# A nanobody on the helices of an archaeal tetratricopeptide repeat protein

## The starting interface

The starting design is a 125-residue nanobody (VHH) whose three CDR loops rest against the helices of an archaeal tetratricopeptide repeat protein. Nothing here is measured: all structures and outcomes are computational predictions.

Target sequence: MLHKDMQKHEIEDALADKGDFVKIERLTSFLKEELPIDIKKFVYLKLAELYEKTGMLVDSAKMYDNAALISIAFSEKIKHYVKETELHIKAGHFDMAEESMKKAMGNANVVEKNEIYITIKDFYKRQAEAYERDIRRGHAARIYEKVLEMNISDLERLEIRKKLLVLYEKLGRFKEYKLLKGLDNGNP

Starting design: QVQLVESGGGSVQAGGSLRLSCAASGQTYSIVAMGWFRQAPGKEREGVAALVELNGRTYYADSVKGRFTVSLDNAKNTVYLQMNSLKPEDTALYYCAASTEFGSSYLNPSKYDYWGQGTQVTVSA

Predicted starting complex, target first:
Amino acid sequence: MLHKDMQKHEIEDALADKGDFVKIERLTSFLKEELPIDIKKFVYLKLAELYEKTGMLVDSAKMYDNAALISIAFSEKIKHYVKETELHIKAGHFDMAEESMKKAMGNANVVEKNEIYITIKDFYKRQAEAYERDIRRGHAARIYEKVLEMNISDLERLEIRKKLLVLYEKLGRFKEYKLLKGLDNGNP
Amino acid sequence: QVQLVESGGGSVQAGGSLRLSCAASGQTYSIVAMGWFRQAPGKEREGVAALVELNGRTYYADSVKGRFTVSLDNAKNTVYLQMNSLKPEDTALYYCAASTEFGSSYLNPSKYDYWGQGTQVTVSA
């Protein structure tokens, strides 16, 4: 049983022997109370971890968004918004991923923006590779199409286009294959 | 506040291996990067290896590339340094450090906010 006067360790102790879905139920109920900000952030982050562990990616992303909103340090906000972005990418919600990426960027200086951009580009590529390994070719192609819309180097663009051509061929998407190959074949 | 505790140092013959550990506790949500640094007698502290939590990217001094590996166990907030093919010139006091700021040179010790007490590594010829 959780009480609003508990410290973080008391909350952990009260949940220690419970299953993940029981923990989620009790923590979500606990959020209905007026909690000190540091406890509220702790609860959001515990819920985010539990939701991710149980495959509830959208709920996890929402908890990271909530934690970021009440975090004071810009570096902490960036960390939570980038994690939210990763979760939206894994869930296939690219519009939501773009929104959370903008929130991360809004808290960042020029050098930090470059770190965020590289990180999120890597998340997209890792997810596409995971889909390829699972023979989920349509999902992989969608992500590579998104990556081609990003600001990437000429070498990286060429590599992504090669991967996408293979996927289009195996998917029977011959119109897209021919369009992409025709645009690339301007070289000698 | 963040506390860092190193372990795993010791003496080893040239060509041998050691694994260093650094456990972080306290306000670890603020940590964005963890690094390993070393200081030999009469020398300046130098960056050895670093890992950025956000994306898992690693950075290594040229003198240790291919021989040392930095890794992170997120669940335990513990960073490791696996040191292989050790040489006498690797002898130093090794420090774990944590940074709360993105975008800095991760091998630059001036960018790190929290430091461990150090663990000695001695490599005999």

Residues are numbered sequentially along each chain, without an antibody numbering scheme. In CDR1, Y29 lies against the target's L45, and the backbones of Y29 and I31 hydrogen-bond to the target's K79. In CDR2, E53 forms a salt bridge with that lysine, while L54 rests on the target's K79, V82 and T119. Binder N55 hydrogen-bonds to the target's E115, T119 and R126, and binder R57 pairs with the target's D122. In CDR3, the backbone of T100 bonds to the target's S75, and F102 sits against the target's S75, I78 and E112.

Each trial makes substitutions in the best design so far and is judged against it.

## CDR2 and the surface around target K79

Trial 1, L54→G, gives a poorer predicted binder. Glycine removes the side chain that covers the target's K79, V82 and T119, and the variant has no reliable pose. Lost nonpolar contact and a more flexible loop are both plausible causes.

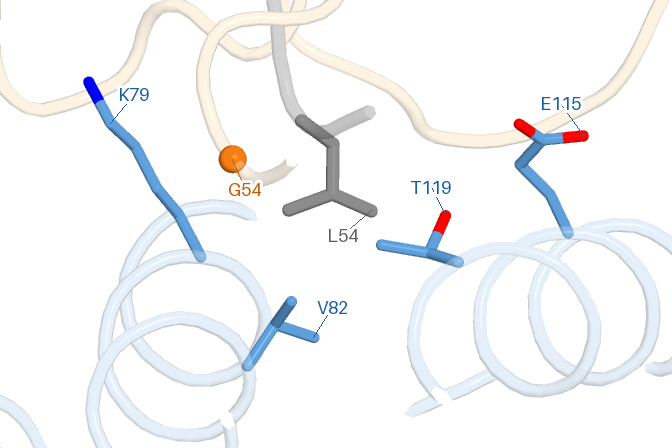
L54→G beside target K79, V82, E115 and T119, with the old side chain in gray, the new one in orange and target residues in blue. Dashes in these pictures mark polar contacts in a single prediction; the text follows the consensus of the predictions, so the two can differ.

In trial 2, E53→W also makes a poorer predicted binder. Glutamate offers a negative charge to the target's K79, whereas tryptophan is neutral and much larger. The complex cannot be modelled with confidence, so the effects of charge and bulk cannot be separated.

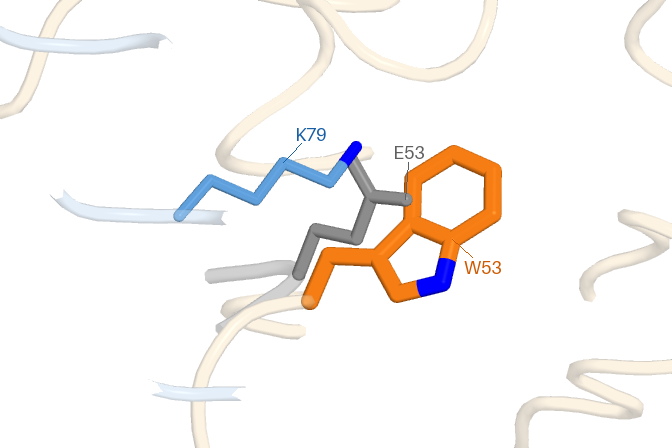
E53→W beside target K79.

Trial 3 combines V52→N with G103→S, and the result is a better predicted binder. Both positions stay peripheral: 52 goes from grazing the target's E115 to grazing T119, and 103 from the target's V111 to E115. Nearby, binder L54 trades the target's T119 for K83, binder N55 gives up its bond to the target's E115 and engages D122, and binder E53 loses its salt bridge. The benefit may come from this resettling of CDR2, though neither substitution can be credited alone. Both are carried forward.

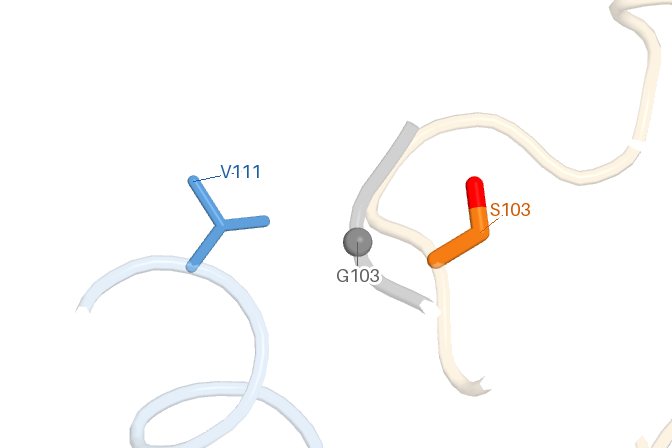
G103→S beside target V111.

## The loops along target S75, E76 and D122

With S30→Q, I31→S and R57→K, trial 4 is a much poorer predicted binder. Before the change, S30 skims the target's K79, I31 bonds to it through the backbone, and R57 lies on the target's I118 while pairing with D122. Afterwards no dependable pose emerges. Lysine keeps the charge but lacks arginine's broad guanidinium group, and serine could support CDR1 less well than isoleucine; either might contribute.

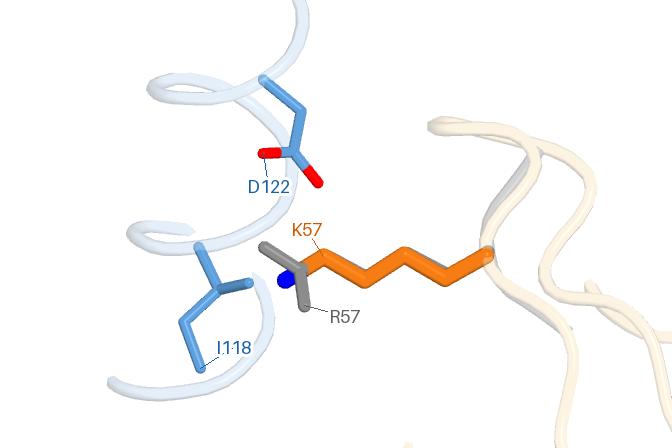
R57→K near target I118 and D122, with the variant laid onto the earlier design's pose.

The single substitution of trial 5, T100→F, produces a better predicted binder and is kept. Phenylalanine, like threonine, only brushes the target's S75, so direct contact does not explain the gain. New hydrogen bonds appear elsewhere, from binder Q27 and S30 to the target's E76 and from binder N52 to the target's T119. The ring may act indirectly, by changing how the loops sit.

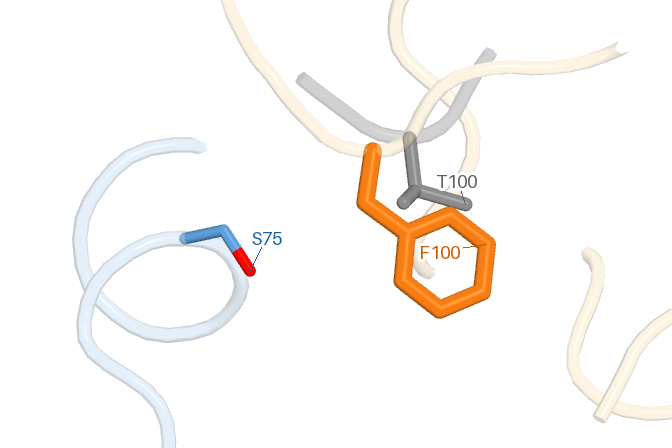
T100→F beside target S75.

Trial 6 introduces Q27→N, M34→F and E101→A, which together make a better predicted binder. The shorter amide at 27 keeps the hydrogen bond to the target's E76, although binder S30 loses its own. Position 34 has no lasting contact with the target in either form. At 101, alanine removes a negative charge close to the target's E112. Relief of that repulsion is a reasonable explanation, but it is not tested separately. All three substitutions enter the best design so far.

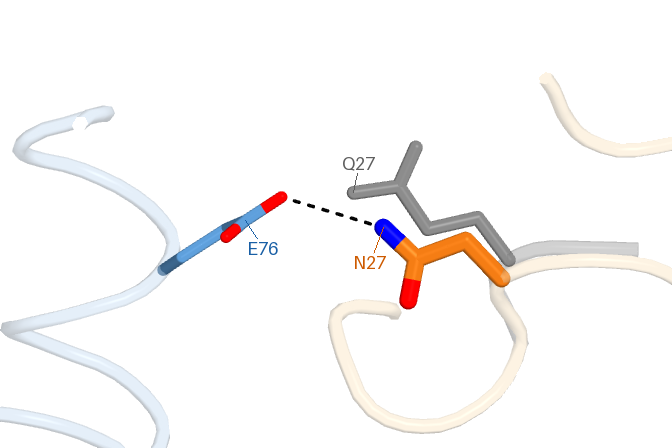
Q27→N beside target E76.

R57→Y, in trial 7, leaves a far poorer predicted binder. Tyrosine lies against the target's D122 and hydrogen-bonds to it, but cannot replace the salt bridge. The pose shifts: binder Y29 leaves the target's F42 and E49 for E76, and binder N27 loses its bond to E76. New hydrogen bonds from binder S30 and N52 do not compensate, suggesting that the charge pair helps to position the whole nanobody.

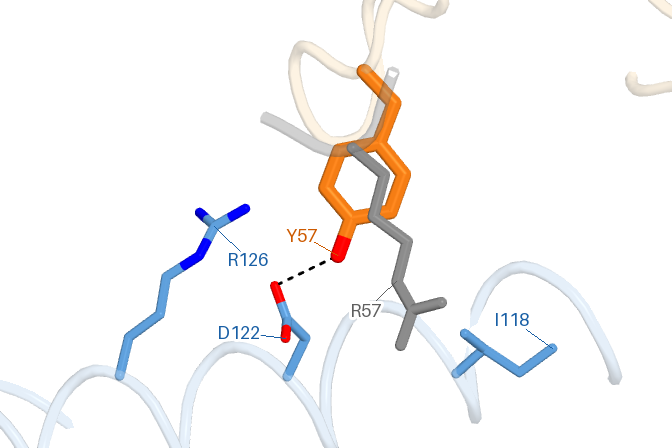
R57→Y among target I118, D122 and R126.

## The central patch and its rim

Trial 8 makes F102→S, and the variant is a much poorer predicted binder. In the best design so far, this ring nestles among the target's I78, V82, E112, E115, I116 and T119. Serine is too small and polar to cover the same surface, and no convincing pose is found. The phenylalanine appears to be a hydrophobic anchor.

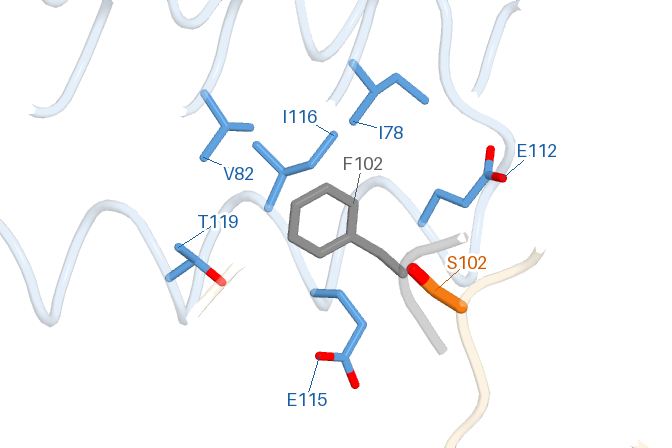
F102→S among target I78, V82, E112, E115, I116 and T119.

A far poorer predicted binder comes from trial 9, which joins N27→Q, E53→D and L54→P. Glutamine at 27 no longer holds the target's E76. The salt bridge from E53 to the target's K79, present again in the best design so far, fades to a slight contact with the shorter aspartate. Proline still meets the target's K79 and F123, but gives up V82, K83 and the backbone bond to R126. Binder Y29 also leaves the target's F42. The penalty may be shared, particularly as glutamine at 27 does reach E76 in an earlier design.

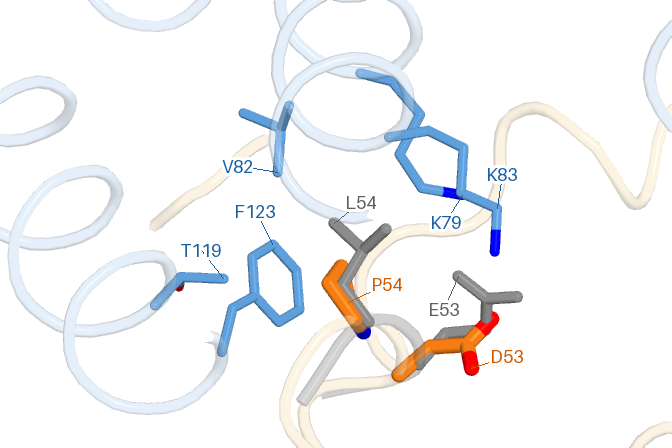
L54→P and E53→D near target K79, V82, K83, T119 and F123.

In trial 10, Y106→R yields a markedly poorer predicted binder. Arginine turns a glancing contact with the target's E115 into a salt bridge, and binder N52 also bonds to that glutamate. However, binder N27 loses the target's E76, and binder N55 no longer lies against the target's D122. A charge pair at the rim may cost more than it returns if it disturbs contacts elsewhere.

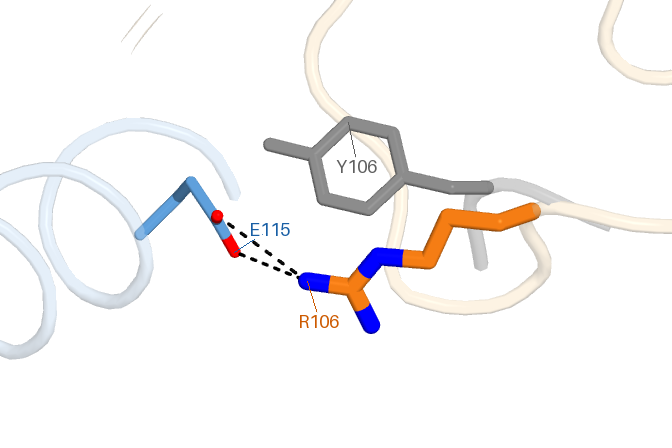
Y106→R beside target E115.

Trial 11, with Y29→T, L54→E and F102→L, is a much poorer predicted binder. Threonine lacks the ring that rests on the target's F42 and L45, and the reach to hydrogen-bond with E49. Glutamate puts a charge where leucine meets the target's V82 and F123, and leucine at 102 offers less surface than phenylalanine. With all three sites altered and no trustworthy pose, their separate costs are unknown.

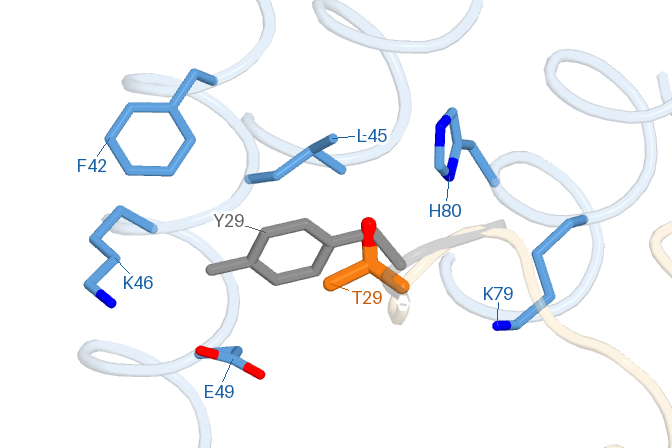
Y29→T near target F42, L45, K46, E49, K79 and H80, with the variant laid onto the earlier design's pose.

## Loop positions around target T119, S75 and E112

Pairing N52→F with F100→G in trial 12 gives a far poorer predicted binder. At 52, nonpolar contact replaces the hydrogen bond to the target's T119, while position 100 still only grazes the target's S75. Binder F102 gains contact with the target's K79, but CDR2 loosens: L54 leaves the target's F123, N55 no longer rests on the target's D122, and R57 loses its salt bridge. Crowding at 52 or extra flexibility at 100 could be responsible.

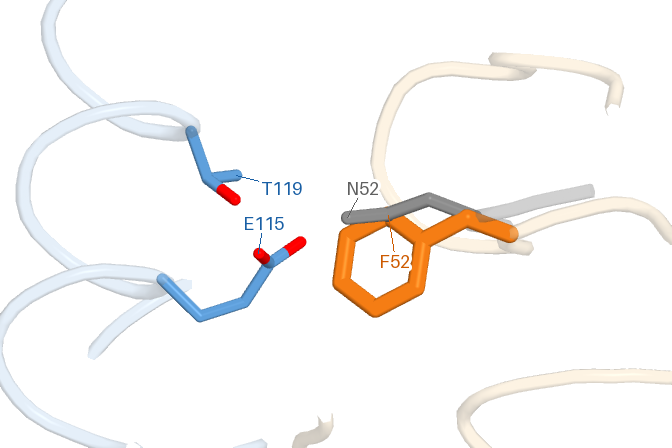
N52→F near target E115 and T119.

Trial 13 restores two starting residues through F100→T and A101→E, and makes a substantially poorer predicted binder. Both new side chains just touch the target's S75, and binder N27 loses its bond to the target's E76. The outcome agrees with trials 5 and 6, but the glutamate is not seen against the target's E112 here, so direct repulsion is not established as the cause.

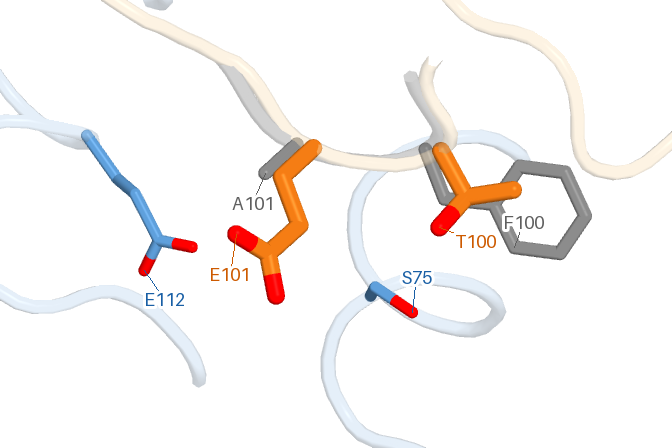
A101→E and F100→T near target S75 and E112.

## The flanks of the interface and the CDR2 tip

R57→Q, Y59→W and S104→A make trial 14 a much poorer predicted binder. Neutral glutamine gives up the salt bridge to the target's D122 and only skims R126. Position 59 has no stable target contact before or after, and 104 loses a slight one with the target's V111. As in trial 7, binder N27 and Y29 lose their contacts with the target's E76, F42 and E49. This resemblance points to the lost arginine, without excluding the other substitutions.

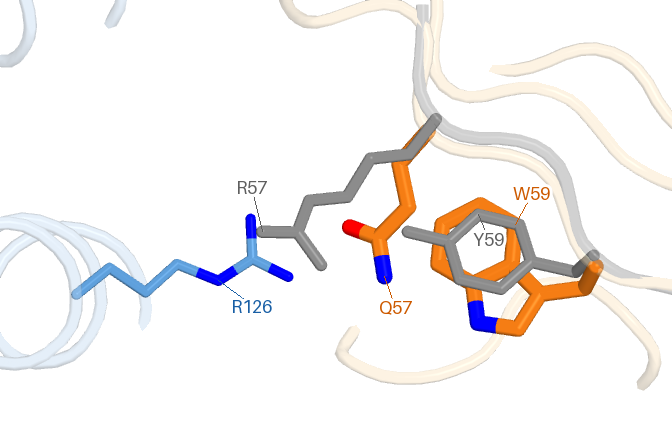
R57→Q and Y59→W, with target R126 drawn and the old binder laid onto the new pose.

In trial 15, Y29→I with Y106→E is a far poorer predicted binder. Isoleucine is nonpolar, but has neither the ring that covers the target's F42 and L45 nor the hydroxyl that bonds to E49. Glutamate at 106 could place a like charge near the target's E115. No reliable pose is available to distinguish these explanations.

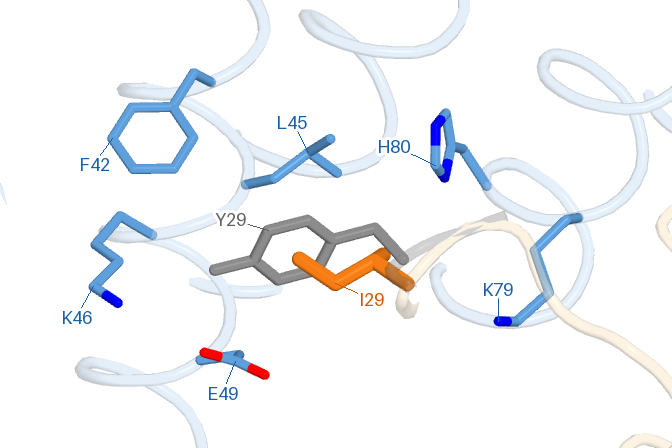
Y29→I near target F42, L45, K46, E49, K79 and H80, with the variant laid onto the earlier design's pose.

Trial 16 tests L54→Y and gives a much poorer predicted binder. Leucine fits among the target's K79, V82, K83 and F123, with its backbone bonded to R126, whereas the tyrosine variant cannot be placed with confidence. Since glycine also fares poorly, the site seems to need a nonpolar side chain of intermediate size.

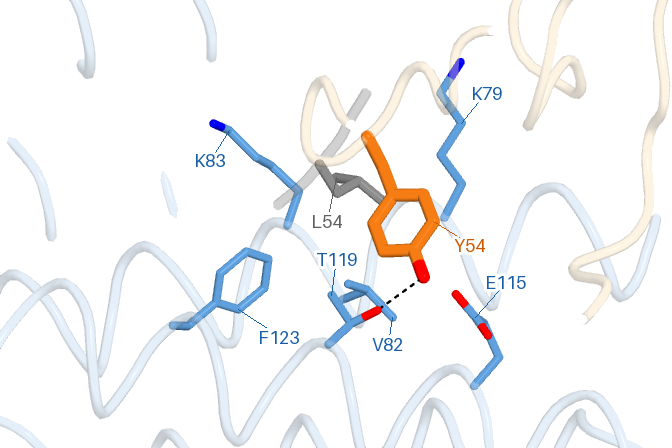
L54→Y among target K79, V82, K83, E115, T119 and F123.

## What the target asks of a binder

The best design overall is that of trial 6, carrying Q27→N, M34→F, V52→N, T100→F, E101→A and G103→S. It is a far better predicted binder than the starting design, and its interface is modelled with confidence.

Final design: QVQLVESGGGSVQAGGSLRLSCAASGNTYSIVAFGWFRQAPGKEREGVAALNELNGRTYYADSVKGRFTVSLDNAKNTVYLQMNSLKPEDTALYYCAASFAFSSSYLNPSKYDYWGQGTQVTVSA

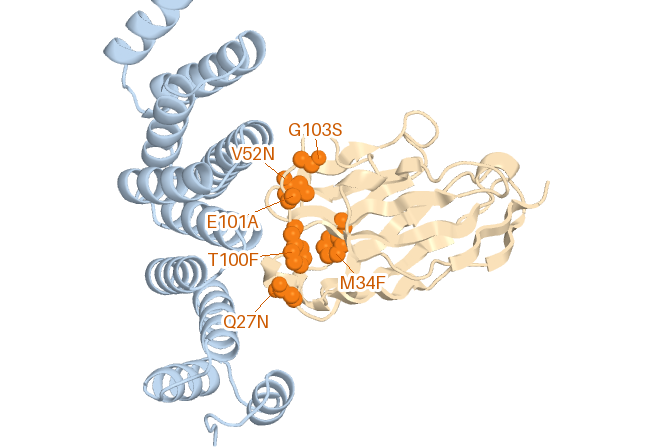
The whole final complex, with the target in pale blue, the binder in pale orange and side chains that differ from the start as orange spheres.

The predictions favor a nonpolar center, with binder F102 against the target's I78, V82 and I116, and binder L54 against the target's V82, F123 and neighboring lysines. On one flank they favor a tyrosine at 29, covering the target's F42 and L45 and bonding to E49, although this position is only tested alongside others. On the other they favor an arginine at 57, paired with the target's D122.

The target's K79 is met by a glutamate at binder position 53, by V32 and by the CDR1 backbone. Asparagines at binder positions 27, 52 and 55 supply hydrogen bonds to the target's E76, T119 and D122, respectively. Phenylalanine is favored at 100 despite its slight contact, and, less certainly, a small neutral residue at 101.

The predictions argue against a small polar residue at 102, a much smaller or larger one at 54, a bulky neutral one at 53, loss of the charge at 57, and a charge at 106. The favored substitutions all lie around the main anchors and leave the anchors themselves intact.